Scientist: The target is the bacterial cold shock-like protein CspA: MQFGTVKWFNDAKGFGFIEPEAGGPDVFAHFSAIEMEGFRTLKQGGKVSFELVTGPKGNLAQRIRPVGQDEPATV

The starting minibinder is: SAYYNMSKFEKKVYDRLIPLVREEIVRLRGQGISVTKDQEVGDAIVGVLEKEGDPDLNALFDKYTYFVVKEHLDFVKELDAAEQ

Folding the sequences together gives this model.
């Protein structure tokens, strides 16, 4: 699990990039990888947690969660 | 790569989309508009999709979003290298 800042995100097409806090290349973010209630989108400049997946397809973010905006509530 | 896994129809649509976006990037850069970063490339792709209004192009991009974006990021890197 890593943290990063949303560099930008296109709401209409549901994609963008995350700038990792640890440094390195920007990480691709697709709306299908966002874990949140309701409409899956990211705010530019928002902090997120994510799992980095590196491979022949490049640097992809999985399990993307906004930090401090959408925490799971304990029922 | 994703291209090898595309259906025959998807490959035809992909092969149409790639040059349309490349032409737009070259056009913008020829006008002095900076297209060097991931957001600018992303905006160029979306702009082409909106201009064409073709549902096959949009569906292809929605399914293969990462690969279309990466194709044009790589293209821009090649253009930047050639301008040195």
């Amino acid at each position: 699990m890593q943290f990063g800042t949303v560099k930008w995100f296109n709401d209409a097409k549901g994609f963008g990039f995350i700038e990792p806090e640890a440094g390195g290349p920007d990480v691709f973010a697709h709306f299908s990888a966002i874990e949140m209630e309701g409409f899956r989108t990211l705010k530019q400049g928002g902090k997120v947690s994510f799992e980095l997946v590196t491979g022949p397809k490049g640097n992809l973010a999985q399990r993307i969660r906004p930090v401090g905006q959408d925490e799971p509530a304990t029922v | 790569s994703a291209y090898y896994n595309m259906s025959k129809f998807e490959k035809k649509v992909y092969d149409r989309l790639i040059p349309l976006v490349r032409e737009e990037i070259v056009r913008l850069r020829g006008q002095g508009i900076s297209v060097t970063k991931d957001q600018e490339v992303g905006d160029a792709i979306v702009g082409v999709l909106e201009k064409e209004g073709d549902p096959d192009l949009n569906a292809l991009f929605d399914k293969y979003t990462y690969f279309v974006v990466k194709e044009h990021l790589d293209f821009v890197k090649e253009l930047d290298a050639a301008e040195q």

Colleague: All structures and binding effects here are computed rather than measured, so read them as predictions.

Scientist: Should the binder mutations D38N, D62T and V69M go into affinity maturation?

Colleague: No, they are predicted to undermine binding severely. In the starting binder, D38 forms a salt bridge with target K7 and a hydrogen bond to W8, D62 pairs with target K13, and V69 rests against target F15, F17 and F28. Removing both charges and enlarging the valine leaves no reliable bound structure, and no single mutation can be blamed.

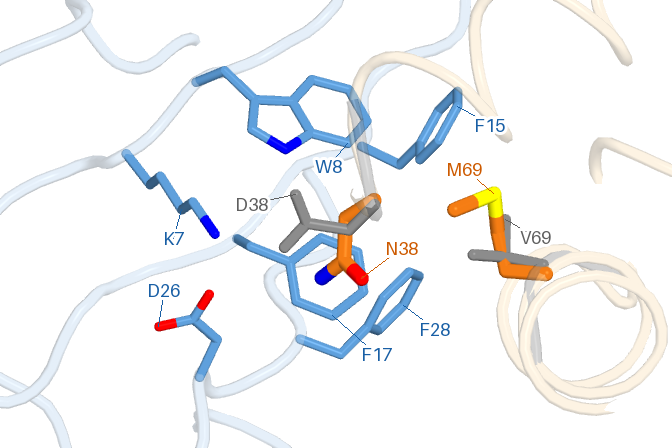
D38N and V69M overlaid on the starting pose, with old side chains gray, new ones orange, and target K7, W8, F15, F17 and F28 blue. Dashes in these pictures mark polar contacts in a single prediction; the text counts only contacts that most of the models share.

Scientist: Any binding benefit from D38E, N58L and D62N?

Colleague: None; they are a large predicted liability. Binder N58 and D62 both engage target K13. Leucine's side chain cannot hydrogen-bond and asparagine has no charge, so that lysine may lose its partners, though this variant's placement is uncertain.

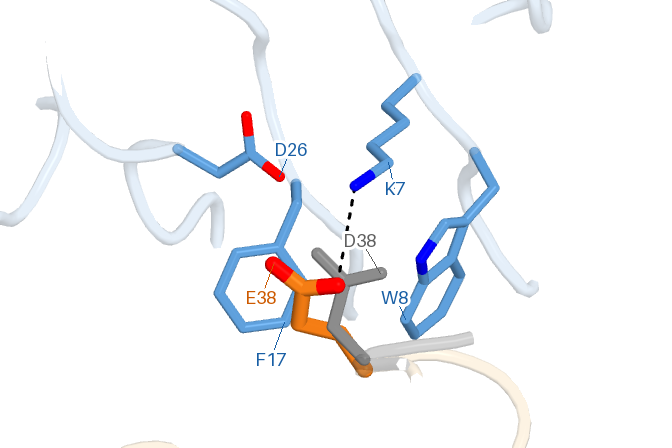
D38E with target K7, W8, F17 and D26.

Scientist: Should I expect G42V to boost binding?

Colleague: No, expect a decline. G42, in the binder's second helix, just grazes target W8 and F15. The valine variant has no dependable pose, but I infer that a branched side chain crowds those rings.

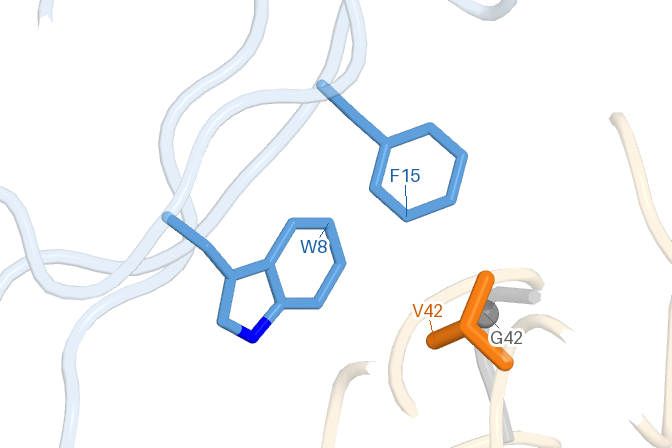
G42V beside target W8 and F15.

Scientist: Do Q39R, L49M and Y66G together improve or spoil binding?

Colleague: Neither, by prediction, so they aren't kept. Binder R39 lies against target W8 as the glutamine does, and M49 reaches target K13 better than leucine. Meanwhile, removing the Y66 ring sacrifices packing against target F28, K57, G58 and L60, plus a hydrogen bond to the K57 backbone. Gains and losses may cancel.

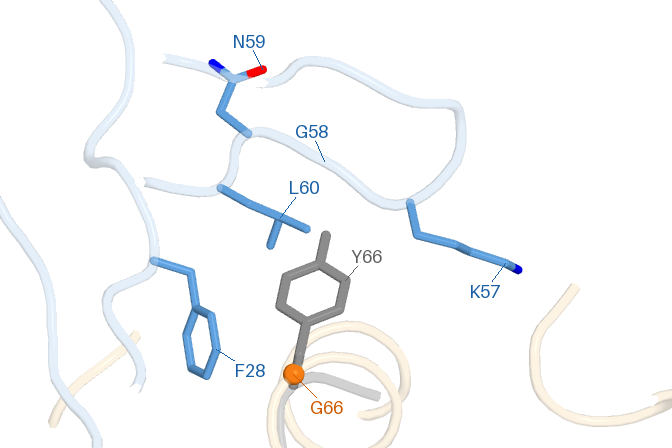
Y66G with target F28, K57, G58, N59 and L60.

Scientist: Does the variant with D38P, G42A and Y66E bind more tightly or more loosely than the current lead?

Colleague: Far more loosely, according to the prediction, and with no trustworthy pose. Proline cannot reproduce binder D38's side-chain bonds, alanine adds bulk near target W8 and F15, and glutamate replaces a ring that sits against target F28. Any of these could contribute.

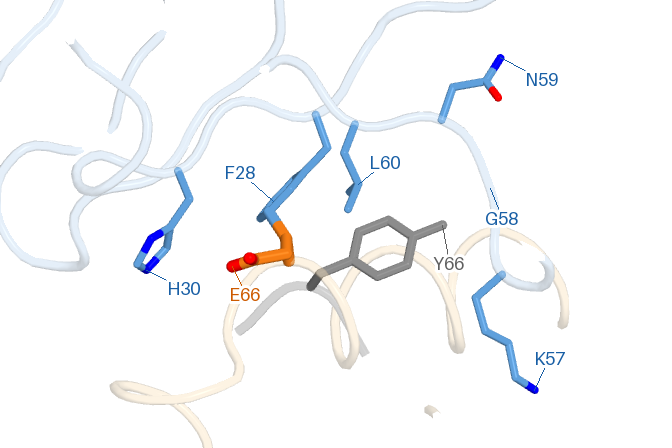
Y66E with target F28, H30, K57 and L60.

Scientist: Can I order Q39W, G42E and N58W together without losing binding?

Colleague: No, predicted binding drops sharply. Binder Q39 and G42 lie by target W8, while N58 hydrogen-bonds to target K13. The new contacts are unclear, but two bulky rings and a charge beside the target's aromatics may be hard to accommodate.

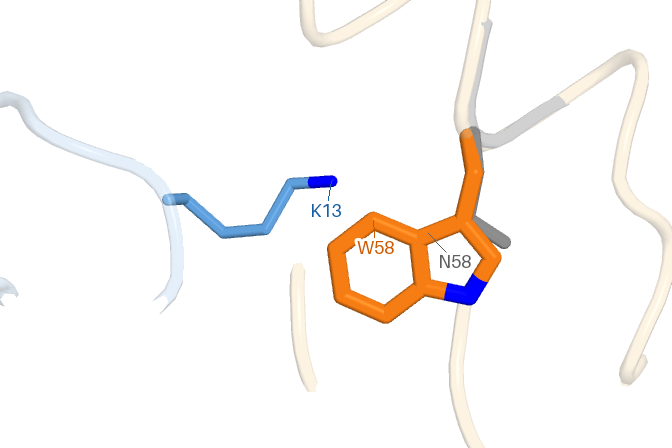
N58W overlaid on the earlier pose beside target K13.

Scientist: Should D38G, D62A and T65S go into affinity maturation?

Colleague: No, they are expected to weaken binding greatly. They remove the binder's acidic partners for target K7 and K13, and trim T65, which nestles against target F15 and F28 and hydrogen-bonds to H30. No convincing complex emerges, and the effects can't be separated.

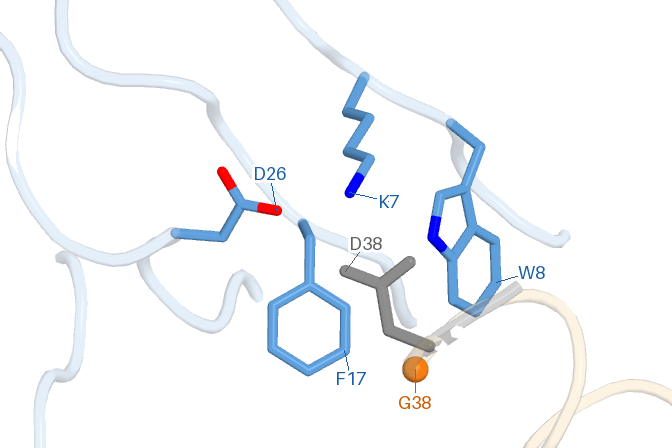
D38G overlaid on the earlier pose with target K7, W8, F17 and D26.

Scientist: Any benefit from Q39M, F61A and D62L?

Colleague: None; predicted binding is weaker. Binder Q39 touches target W8, F61 covers target K13 and F15, and D62 pairs with that same lysine. Losing both ring and charge around K13 is a plausible cause, although the variant's pose is unresolved.

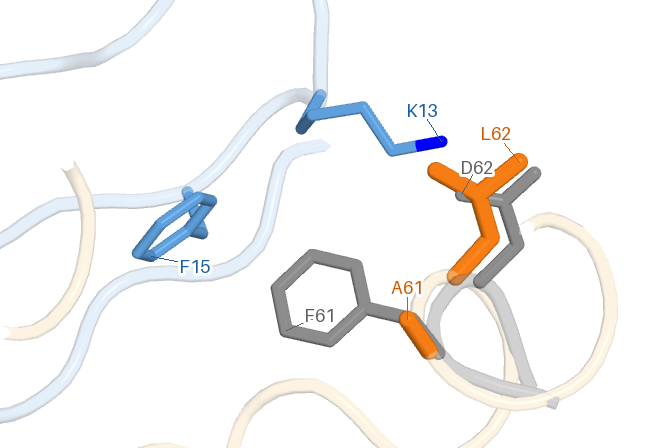
D62L and F61A overlaid on the earlier pose with target K13 and F15.

Scientist: Should I expect D38S to boost binding?

Colleague: Yes, a large boost is predicted, and this becomes the current lead. Binder S38 gives up the salt bridge to target K7 but keeps the hydrogen bond to W8 and the packing against W8 and F17. The aspartate sits near target D26, so serine probably relieves charge repulsion while preserving the useful bond. The earlier neutral replacements came with other mutations, which could mask such relief.

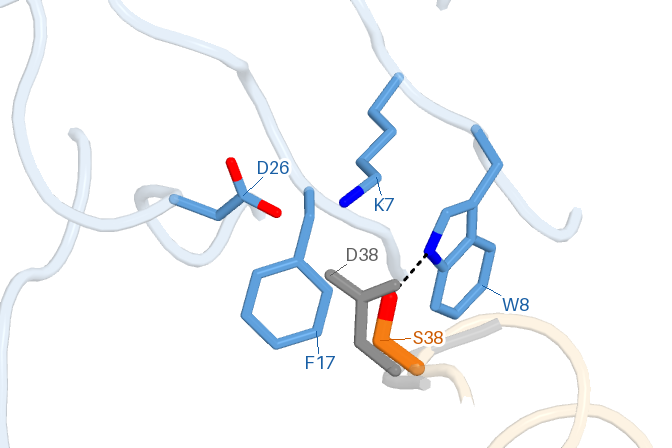
D38S with target K7, W8, F17 and D26.

Scientist: Do L49A, F61Y and D62E tend to improve or spoil binding?

Colleague: They spoil modelled binding badly. All three binder positions lie around target K13, L49 only marginally. With no credible pose the cause is unclear, but keeping an aromatic ring and a negative charge is not sufficient in this combination.

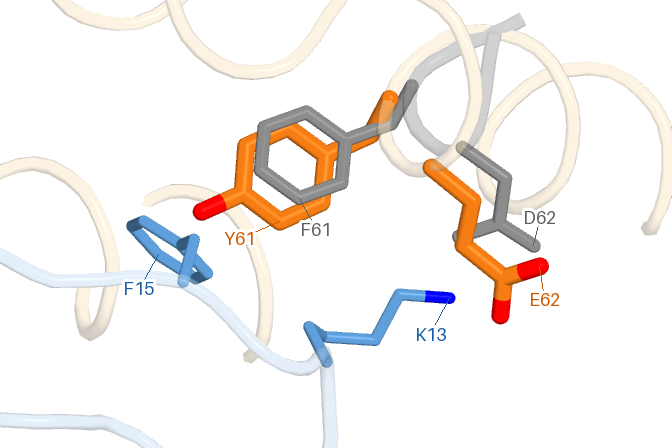
F61Y and D62E overlaid on the earlier pose with target K13 and F15.

Scientist: Can I order Q39S, F61L and L73V without sacrificing binding?

Colleague: No, expect a steep drop. Each shrinks a binder side chain that meets a target ring: Q39 meets W8, F61 meets F15, and L73 meets F17. The variant can't be placed reliably, but reduced coverage of that aromatic surface is a reasonable guess.

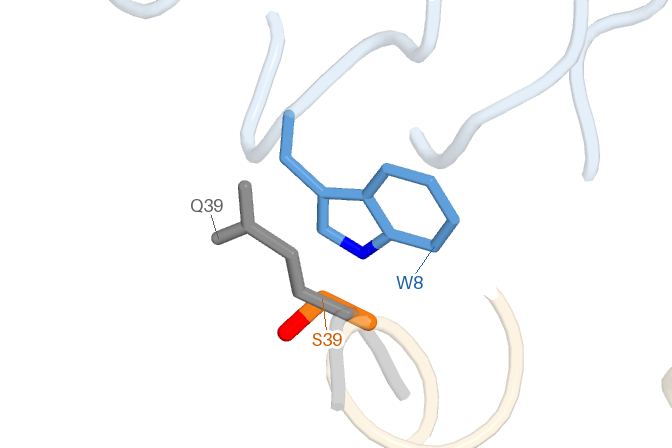
Q39S overlaid on the earlier pose beside target W8.

Scientist: Should R22K, F67V and K70Y go into affinity maturation?

Colleague: Yes, predicted binding rises greatly, and all three join S38 in the current lead. In the binder's fourth helix, K70 only brushes target K57, whereas Y70 fits against F17, F28, K57, G58 and N59 and hydrogen-bonds to the N59 backbone. Binder V67 largely releases target K57, which gains a salt bridge with binder E71, and binder Y66 now reaches target G55. Binder position 22 has no steady contact either way. The new tyrosine looks like the main contributor, but this variant doesn't isolate it.

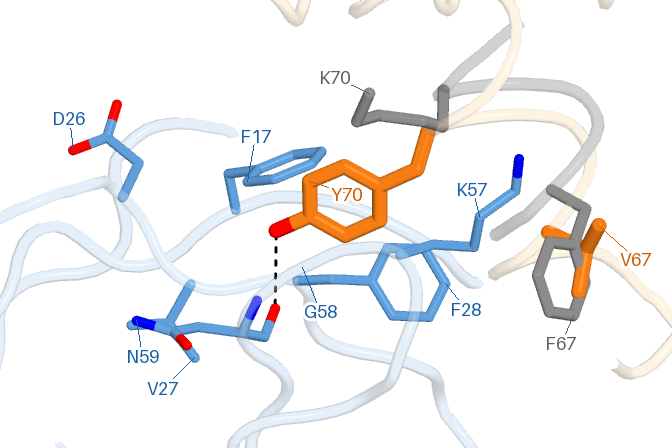
K70Y and F67V with target F17, F28, K57, G58 and N59.

Scientist: Any binding benefit from Y70R?

Colleague: None; it is a major predicted liability. Arginine merely skims target K57, losing the tyrosine's packing and backbone hydrogen bond. Binder Y66 also loses its contact with target G55 and its bond to the G58 backbone, and binder V69 comes off target F28. Like lysine, this flexible cation seems a poor substitute for a ring here.

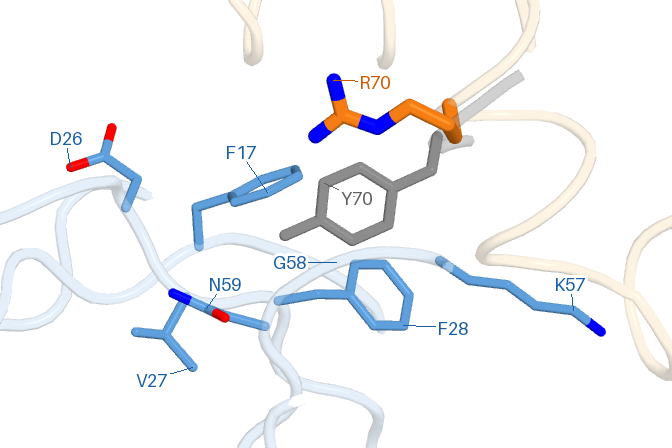
Y70R with target F17, F28, K57, G58 and N59.

Scientist: Should I expect Y70F, E71Q and L73E to boost binding?

Colleague: No, expect a large decline. Binder F70 retains most of the packing but loses target N59, having no hydroxyl to bond with. Q71 trades the salt bridge to target K57 for a hydrogen bond. E73 still touches target F17, but puts a charge against a nonpolar ring. Each could carry part of the cost.

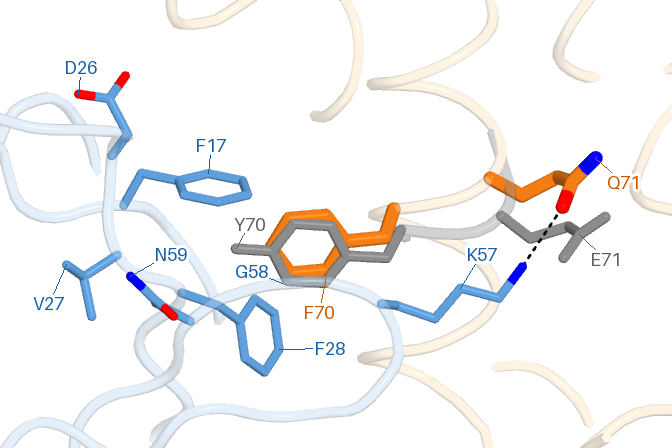
Y70F and E71Q with target F17, F28, K57, G58 and N59.

Scientist: Does A44V improve or spoil binding?

Colleague: It is predicted to do neither, so the current lead stays. Neither alanine nor valine at this spot in the binder's second helix makes lasting contact with the target, which probably explains it.

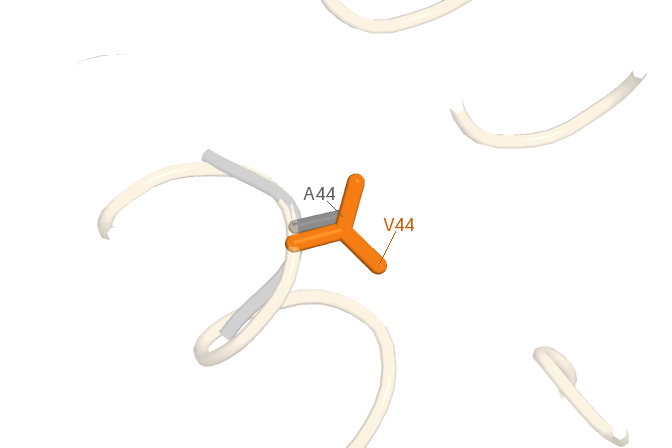
A44V, with no target residue near enough to draw.

Scientist: Does the variant with S38D, G42Y and D62T bind more tightly or more loosely than the current lead?

Colleague: Much more loosely, by prediction. It restores the negative charge near target D26, puts a large ring where glycine approaches target W8 and F15, and removes a salt-bridge partner of target K13. All are plausible costs, though no firm pose confirms them.

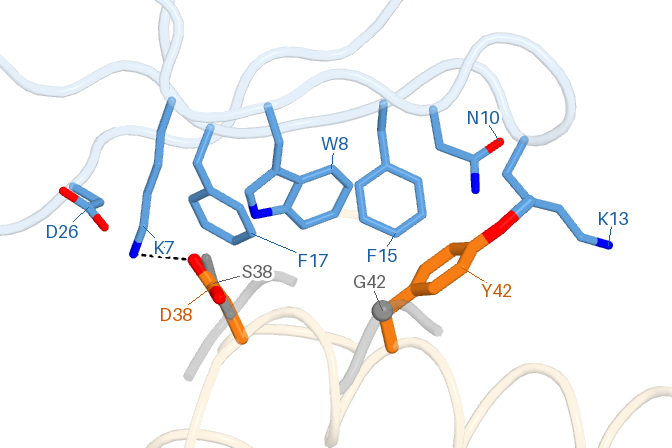
S38D and G42Y with target K7, W8, K13, F15, F17 and D26.

Scientist: Which design comes out best overall?

Colleague: The one carrying R22K, D38S, F67V and K70Y, with a confidently modelled interface and far better predicted binding than the start: SAYYNMSKFEKKVYDRLIPLVKEEIVRLRGQGISVTKSQEVGDAIVGVLEKEGDPDLNALFDKYTYVVVYEHLDFVKELDAAEQ

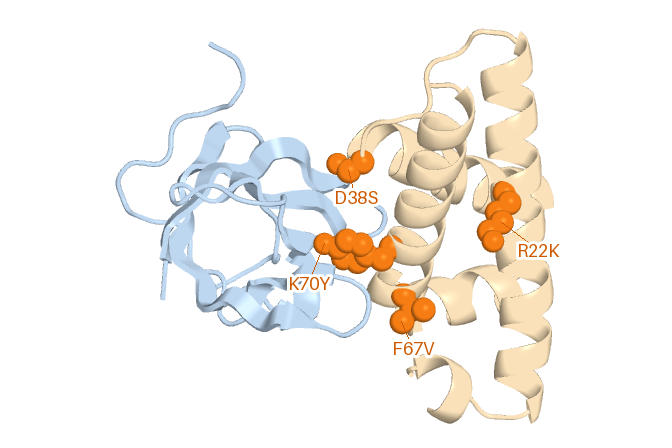
The final complex, with the target pale blue, the binder pale orange and side chains that differ from the start as orange spheres.

Scientist: What does this target want from a binder?

Colleague: The predictions favor covering its aromatic surface of W8, F15, F17 and F28, here with binder Q39, V46, F61, T65, V69 and L73. The clearest preferences, each backed by a single mutation, are for small, neutral, hydrogen-bonding serine at binder position 38, glycine over valine at 42, and tyrosine at 70, which reaches both the target's rings and its N59 backbone.

The favored design also pairs binder N58 and D62 with target K13, T65 with target H30, and E71 with target K57, though their individual worth is untested. Binder Y66 packs broadly, yet one combination tolerates its loss. The predictions argue against aspartate near target D26 and a flexible cation at binder position 70 and, more tentatively, against disturbing the partners of target K13 or shrinking or charging the nonpolar side chains that cover the target's rings.